Binding the SseB N-terminal domain-containing protein of Rosistilla

The surface this binder covers runs from an exposed loop and neighboring strands across two helices, where nonpolar side chains lie among charged ones. It belongs to an SseB protein N-terminal domain-containing protein from Rosistilla, and the sequence shown may be a single domain. The binder is a largely helical miniprotein of 81 residues.

Target sequence: MDDLSSESVNLQPWLLLSDAGPACWQMQDDRIALAMFTDQAKAQQYATNAQLQNSQCLQPSPIDLVRTMAMCVEGAIEVAVLDPDQNSARRVFDLPVILKKVRDDLRAGKPLTW

Starting binder: NNDDRAFSFRRFLRFLRRNEPEEYREMRAALVRIGFLPPDGDRFSADPEKARLAYRVWLAMAFSEENFEAFLDRVLRRLRR

Structure prediction before any mutation:
């Protein structure tokens, strides 16, 4: 009934926080993407494989995730990826597109989902 | 495995310094107060607890909850420039 919408509404990805901020992933076209993970175990495995020292997993609230995305965009990080590993990621998100949708939803009185 | 692979507080601080110098000074002062930055340098603390505090300061300084839509509007307008 709401397969894609339910999946989007229920997604609360994990982030890795290092001493330099939320972890990023370098795409093959050299863009830097915010790294997001569907579960904590994948985030931990990424941190181990990428040898990120002093990292910690976070699962931000939907509003804090959007805040993080907005801050990424202001720092010229305009893409996020889901479940990256060495050479691939499950899904790529255009952060400005997400931010526009969230803004428009807030104007319409809709709950914060994405 | 270093600062280049993380979302960089450094990228954001650089953006603020260039584009929003008053906000930059306030953000830097807050990060110094919690011990994430030294008063006279740019080396981030390696303490995970201070990194978590820095993340929360970073989120709080960027916008207020009462003005979240307006903040998003400002971010999106800057992209169009």
């Amino acid at each position: 009934m709401d397969d894609l919408s339910s999946e989007s509404v229920n997604l609360q990805p994990w982030l890795l926080l290092s001493d330099a901020g939320p972890a990023c992933w370098q795409m093959q076209d050299d863009r830097i993407a915010l790294a997001m993970f569907t579960d904590q175990a994948k985030a931990q495995q990424y941190a181990t494989n990428a040898q990120l020292q002093n990292s910690q997993c976070l699962q931000p609230s939907p509003i804090d995730l959007v805040r993080t995305m907005a801050m990424c965009v202001e720092g010229a990080i305009e893409v996020a990826v889901l479940d990256p590993d060495q050479n691939s990621a499950r899904r790529v998100f255009d952060l400005p597109v997400i931010l526009k949708k969230v803004r428009d939803d807030l104007r319409a009185g809709k709950p914060l989902t994405w | 495995n270093n600062d280049d692979r993380a979302f960089s507080f450094r990228r954001f601080l650089r953006f603020l310094r260039r584009n929003e110098p008053e906000e930059y000074r306030e953000m830097r002062a807050a990060l110094v107060r919690i011990g994430f930055l030294p008063p006279d340098g740019d080396r981030f603390s390696a303490d995970p607890e201070k990194a978590r505090l820095a993340y929360r300061v970073w989120l709080a300084m960027a916008f207020s909850e009462e003005n979240f839509e307006a903040f998003l509007d400002r971010v999106l307008r800057r992209l169009r420039r």

Every structure and outcome here reflects a computer model's picture of the interface, with nothing measured at the bench. Each trial makes one mutation in the incumbent, the best binder so far, and only improvements are carried forward.

1. In the binder's first helix, F9 lies against target A20, G21 and P22 and shares a backbone hydrogen bond with A20. Will F9T let the modelled binder engage the target more strongly? Prediction: No, less strongly, and F9 stays. The threonine variant cannot be placed reliably on the target, so its contacts are unknown. A small polar side chain may be unable to replace the ring against this loop.

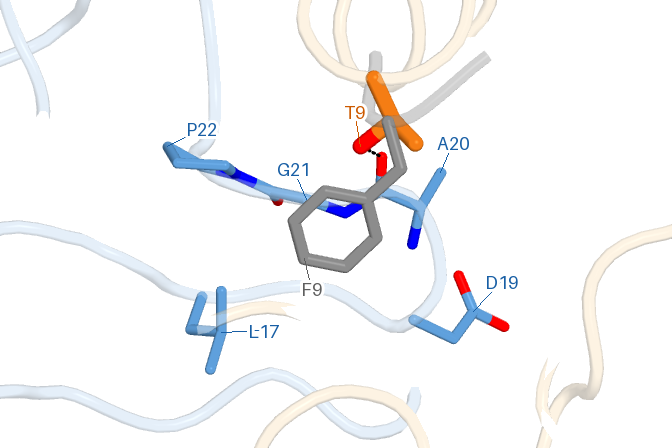
F9T beside target L17, D19, A20, G21 and P22, with the old side chain gray, the new one orange and target residues blue. Each close-up shows one of several predicted models, with close polar atoms joined by dashes; the description keeps to bonds found in a majority of the models.

2. Binder E69, in the fourth helix, forms a salt bridge with target R107. Does E69H give better predicted affinity than the incumbent has? Prediction: No, about equal affinity, so E69 remains. Histidine finds no lasting partner, and binder W58 loses contact with target P22. The salt bridge seems dispensable, as exposed charge pairs often are.

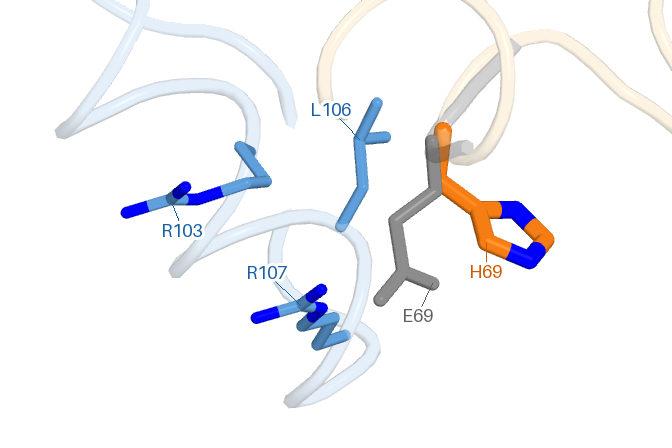
E69H with target R103, L106 and R107.

3. Binder L59, in the third helix, rests against target D64 and R67. What is the expected consequence of L59V for target engagement? Prediction: Probably no change, and the incumbent stands. The shorter valine still reaches R67 but misses D64, suggesting that touching this acidic residue adds little.

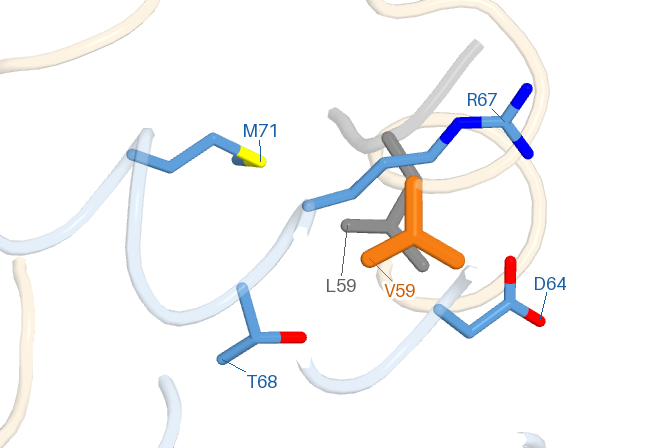
L59V with target D64, R67, T68 and M71.

4. N1 begins the binder's opening loop and has no stable contact with the target. Is N1G predicted to raise, lower or preserve binding? Prediction: It preserves binding and is set aside. Glycine is equally unattached, which fits a chain end lying outside the interface.

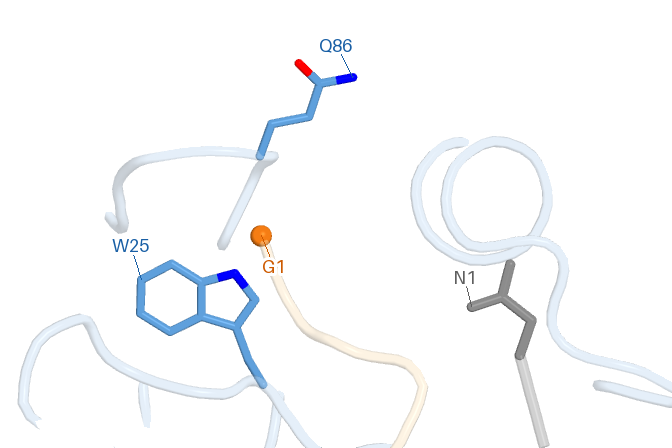
N1G with target W25 and Q86, the old binder overlaid on the new pose.

5. From the binder's fourth helix, F68 meets target I63, V66, R67 and L106. Will F68L let the binder engage more strongly in the model? Prediction: Yes, more strongly, and this variant becomes the incumbent. Leucine keeps V66 and L106, while binder L72 gains target L99. The smaller nonpolar side chain may let the helix settle better, even though it touches less of the target itself.

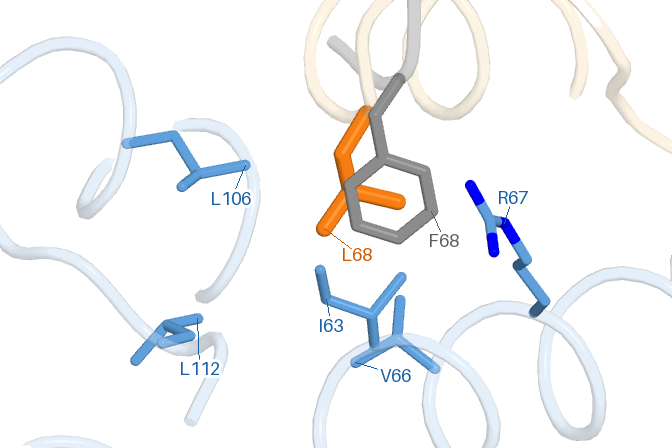
F68L among target I63, V66, R67 and L106.

6. Binder R52, in the third helix, hydrogen-bonds to Q56 on a target strand. Does R52S improve on the incumbent's computed affinity? Prediction: No, affinity is about equal, and R52 is retained. Serine only grazes target L17 and Q56. The lost hydrogen bond apparently matters little, perhaps because water can replace it.

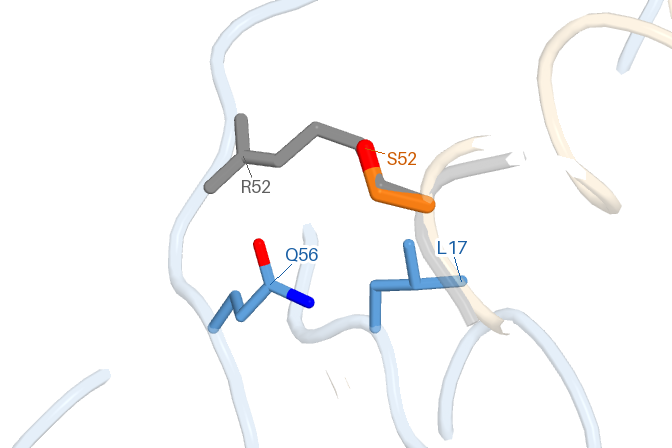
R52S with target L17 and Q56.

7. N2, in the binder's opening loop, has no consistent partner on the target. What would you predict N2E does to engagement? Prediction: Probably nothing changes, so the mutation is dropped. Glutamate also finds no partner, and its added negative charge presumably stays in solvent.

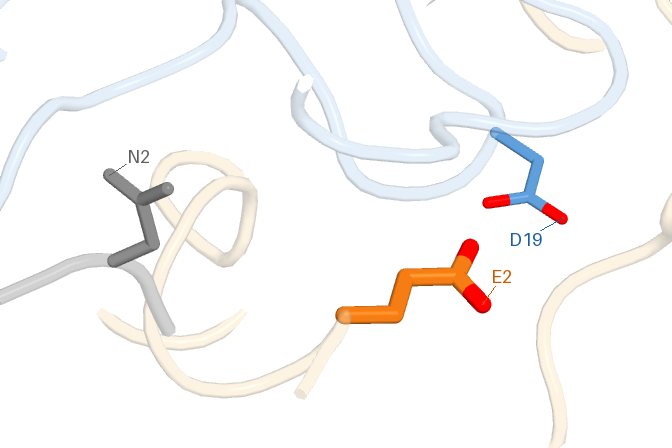
N2E with target D19, the old binder superimposed on the new pose.

8. Binder S8, in the first helix, hydrogen-bonds to the backbone of target P22. Does S8V raise, lower or preserve modelled binding? Prediction: It raises binding, and V8 joins the incumbent. Valine gives up that hydrogen bond and nestles against target P22 and I77. These nonpolar neighbors probably suit a small hydrophobic group better than a hydroxyl.

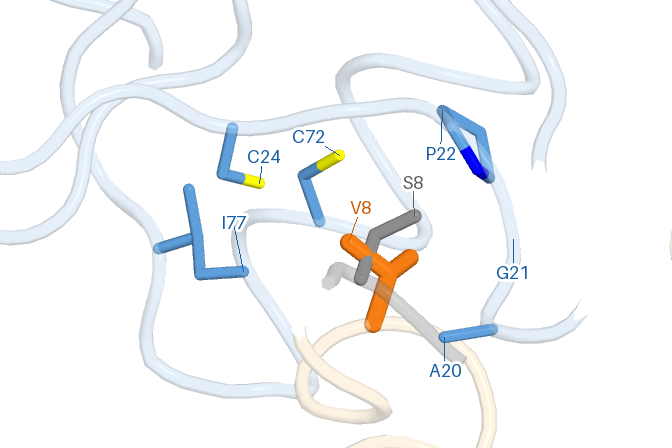
S8V among target A20, G21, P22, C24, C72 and I77.

9. In the binder's fourth helix, V75 touches target E74. Will V75I strengthen predicted engagement? Prediction: No, the binder engages about as strongly, and V75 stays. Isoleucine keeps E74 and also reaches target A70. There seems to be room for the extra carbon, but little reward for it.

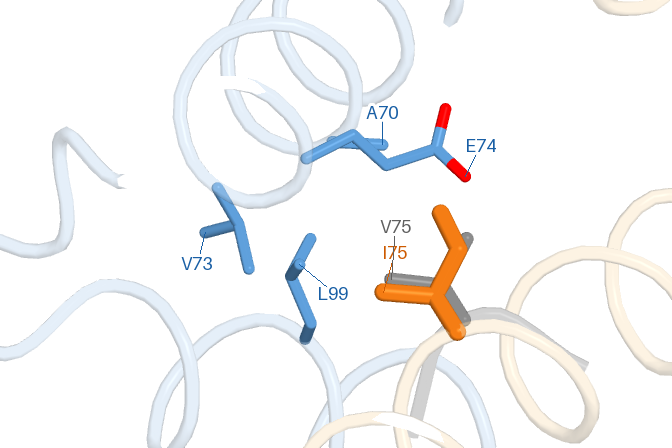
V75I with target A70, V73, E74 and L99.

10. In the incumbent, F7 of the binder's opening loop only brushes target A20. Does F7S give this binder better expected affinity? Prediction: Yes, better affinity, and S7 is carried forward. Serine sits against A20 and hydrogen-bonds to its backbone, while binder F44 gains target D19. The likely benefit is the exchange of an underused ring for a small group that can pair with the target's main chain.

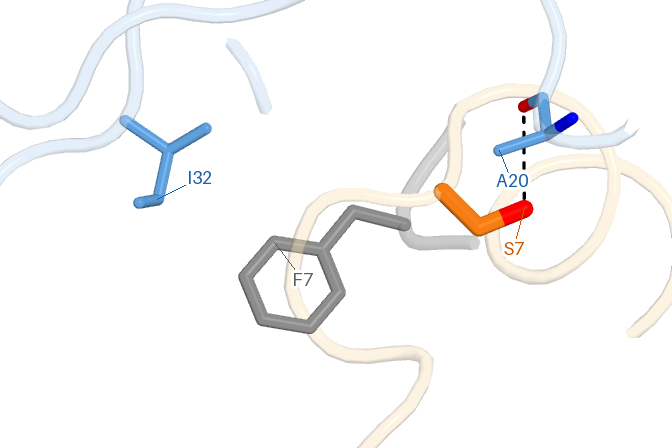
F7S with target A20 and I32.

11. Binder R5, in the same loop, makes glancing contact with target Q26. What consequence do you predict for engagement from the charge reversal R5E? Prediction: Probably no change, leaving the incumbent as it is. Glutamate holds no steady contact, binder F44 loses target D19, and binder L76 loses target P96. Neither those contacts nor the sign of this charge appears decisive.

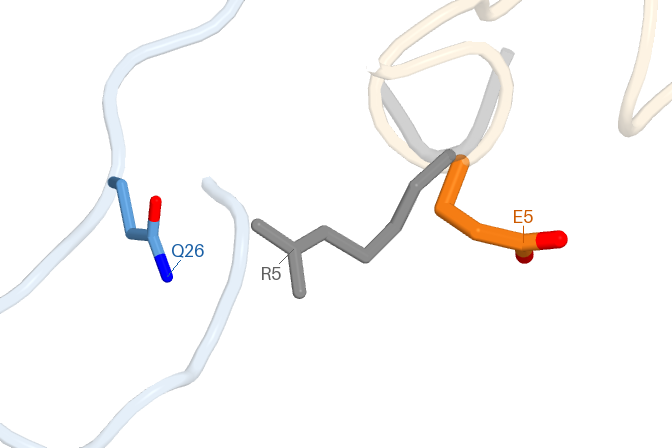
R5E with target Q26.

12. Y55, in the binder's third helix, lies against target L17, P22 and L58 and hydrogen-bonds to target T68. Is Y55F expected to raise, lower or preserve binding? Prediction: It lowers binding, so Y55 is kept. Phenylalanine retains the nonpolar contacts but cannot bond to T68. Binder F44 and L76 also part from target D19 and P96, but trial 11 tolerates those same losses, making the missing hydroxyl the likelier cause.

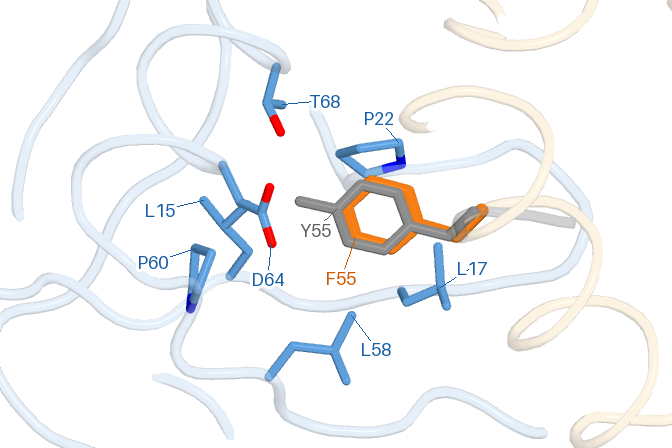
Y55F among target L17, P22, L58 and T68.

13. Binder R52 now leans on target Q56 from the third helix. Will R52Q let the modelled binder hold the target more strongly? Prediction: No, about as strongly, and the mutation is not adopted. Glutamine contacts target L17 instead. As with serine, the result suggests that a positive charge is unnecessary here.

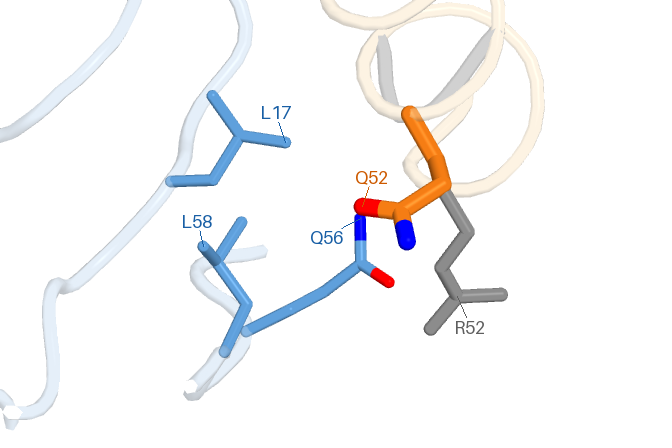
R52Q with target L17, Q56 and L58.

14. S7, in the binder's opening loop, touches target A20 and hydrogen-bonds to its backbone. Does S7Y offer better predicted affinity than the incumbent? Prediction: No, poorer affinity, and S7 remains. Tyrosine still touches A20 but lacks the bond. Binder A6 gains target C24, while binder F44 and L76 lose target D19 and P96. Both aromatic residues seen here trail serine, which suggests that the site favors a hydroxyl on a short side chain.

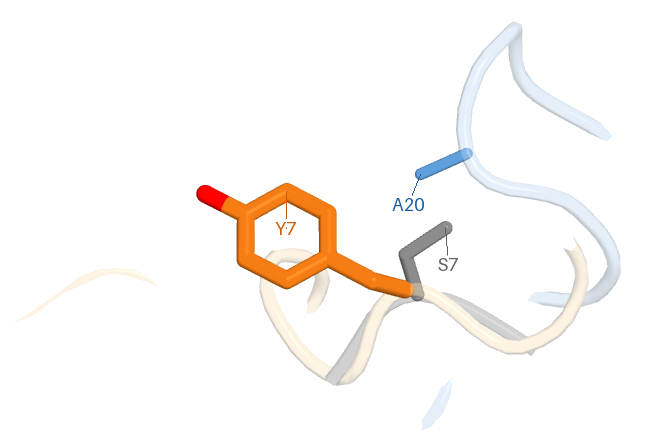
S7Y beside target A20.

15. Binder F71, in the fourth helix, rests on target A70. How is F71R expected to affect engagement? Prediction: Probably stronger engagement, and the variant takes over as incumbent. Arginine forms a salt bridge with target E74. Nearby, binder L68 trades target V66 for I63, and binder L72 loses target L99. Pairing with the acidic E74 plausibly offers more than laying a ring on a small alanine.

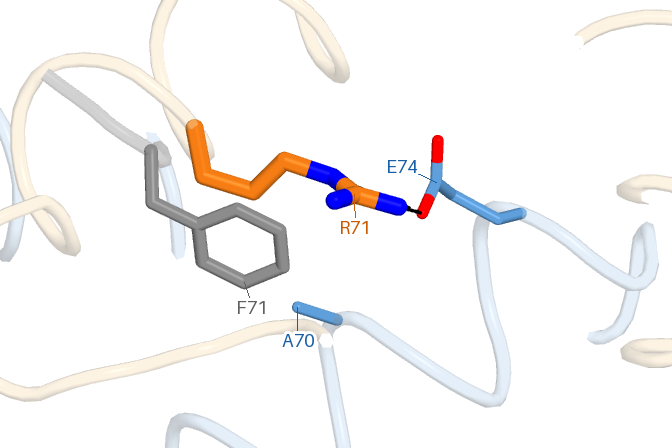
F71R with target A70 and E74.

16. Binder F9, in the first helix, now covers target L17, D19, A20 and G21, with its backbone bonded to that of A20. Does F9M raise, lower or preserve computed binding? Prediction: It lowers binding, and the incumbent keeps F9. Methionine holds the backbone bond but loses the side-chain packing. Contacts shift elsewhere too: binder Y55 and W58 gain target P22, for example, while binder V8 loses target M71. Together with the threonine result, this suggests that the loop needs a broad, flat ring against it.

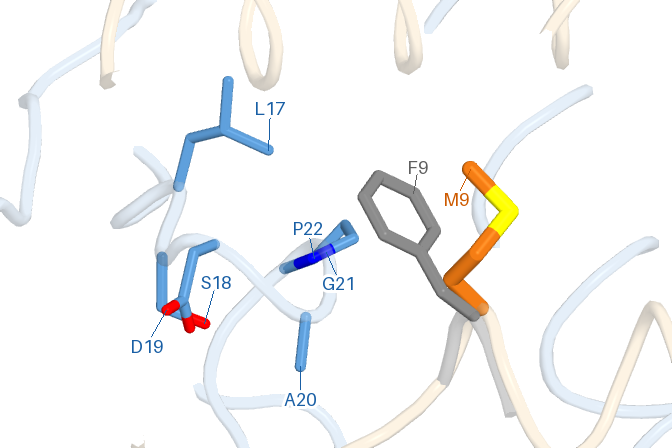
F9M along target L17, S18, D19, A20, G21 and P22.

17. W58, in the binder's third helix, presses on target M71. Will W58M make predicted engagement stronger? Prediction: Yes, stronger, and M58 enters the incumbent. Methionine keeps the M71 contact, while binder F9, R52 and Y55 gain target M71, L17 and P22, respectively. A slimmer, more flexible side chain may allow these surrounding residues to fit more closely.

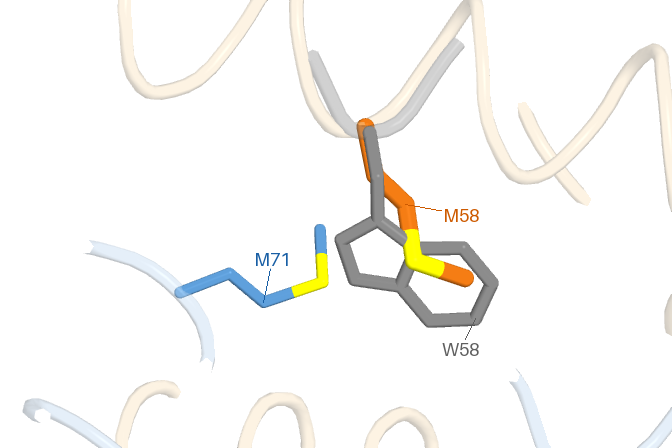
W58M beside target M71.

18. In this incumbent, binder R52 reaches from the third helix to target L17 and Q56 and hydrogen-bonds to the latter. Does R52V bring better modelled affinity? Prediction: No, about equal affinity, so R52 stays. Valine touches only L17. Binder P48 swaps its backbone hydrogen bond to target Q56 for packing against N54 and Q56, and binder Y55 adds packing against target T68. With serine, glutamine and valine all matching arginine, this position looks permissive.

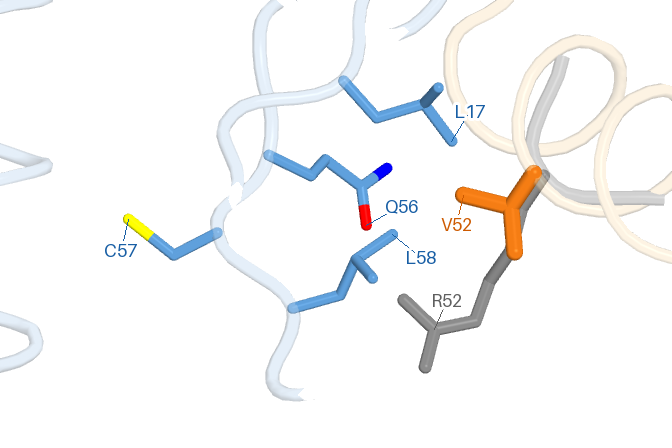
R52V with target L17, Q56, C57 and L58.

19. Binder F15, in the first helix, lies against target E74. What is the predicted consequence of F15K for engagement? Prediction: Probably no change, and F15 is retained. Lysine touches E74 without forming a salt bridge, and binder F63 loses its contact with that residue. Simply placing opposite charges near each other does not seem to be enough.

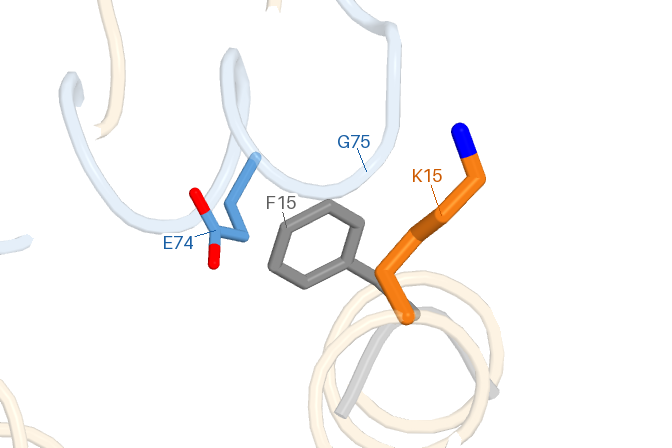
F15K with target E74 and G75.

The best design overall is the incumbent from trial 17, which carries F7S, S8V, W58M, F68L and F71R. It is predicted to bind far better than the starting design, and its interface is modelled with confidence.

Final binder: NNDDRASVFRRFLRFLRRNEPEEYREMRAALVRIGFLPPDGDRFSADPEKARLAYRVMLAMAFSEENLEARLDRVLRRLRR

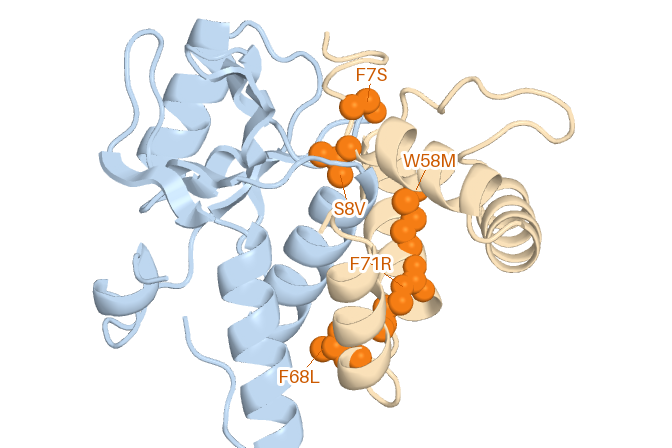
The whole final complex, with the target pale blue, the binder pale orange and the side chains that differ from the start shown as orange spheres.

At the target loop from D19 to P22, the predictions favor a closely matched run of binder residues: a small hydrogen-bonding serine at position 7, a compact nonpolar valine at 8 and an aromatic phenylalanine at 9. From the third helix, they favor tyrosine at 55, with its ring against target L17, P22 and L58 and its hydroxyl bonded to T68. At 58, flexible methionine is preferred over tryptophan against target M71.

Along the target's helices, the predictions favor leucine over phenylalanine at binder position 68, and an arginine at 71 that pairs with target E74. Binder L72, L76 and L79 extend the nonpolar face, while binder D73 pairs with target R103 and R107, and binder R78 with target E74, although no trial tests these binder residues. Binder positions 1, 2, 5, 15, 52, 59, 69 and 75 accept the substitutions tried without clear gain or loss.

The predictions argue against a bulky aromatic residue at binder position 7, against giving up the ring at 9 and against removing the hydroxyl at 55. More broadly, they favor keeping an aromatic side chain where its shape or hydrogen bond matches the target, and replacing it where a smaller or suitably charged residue fits better.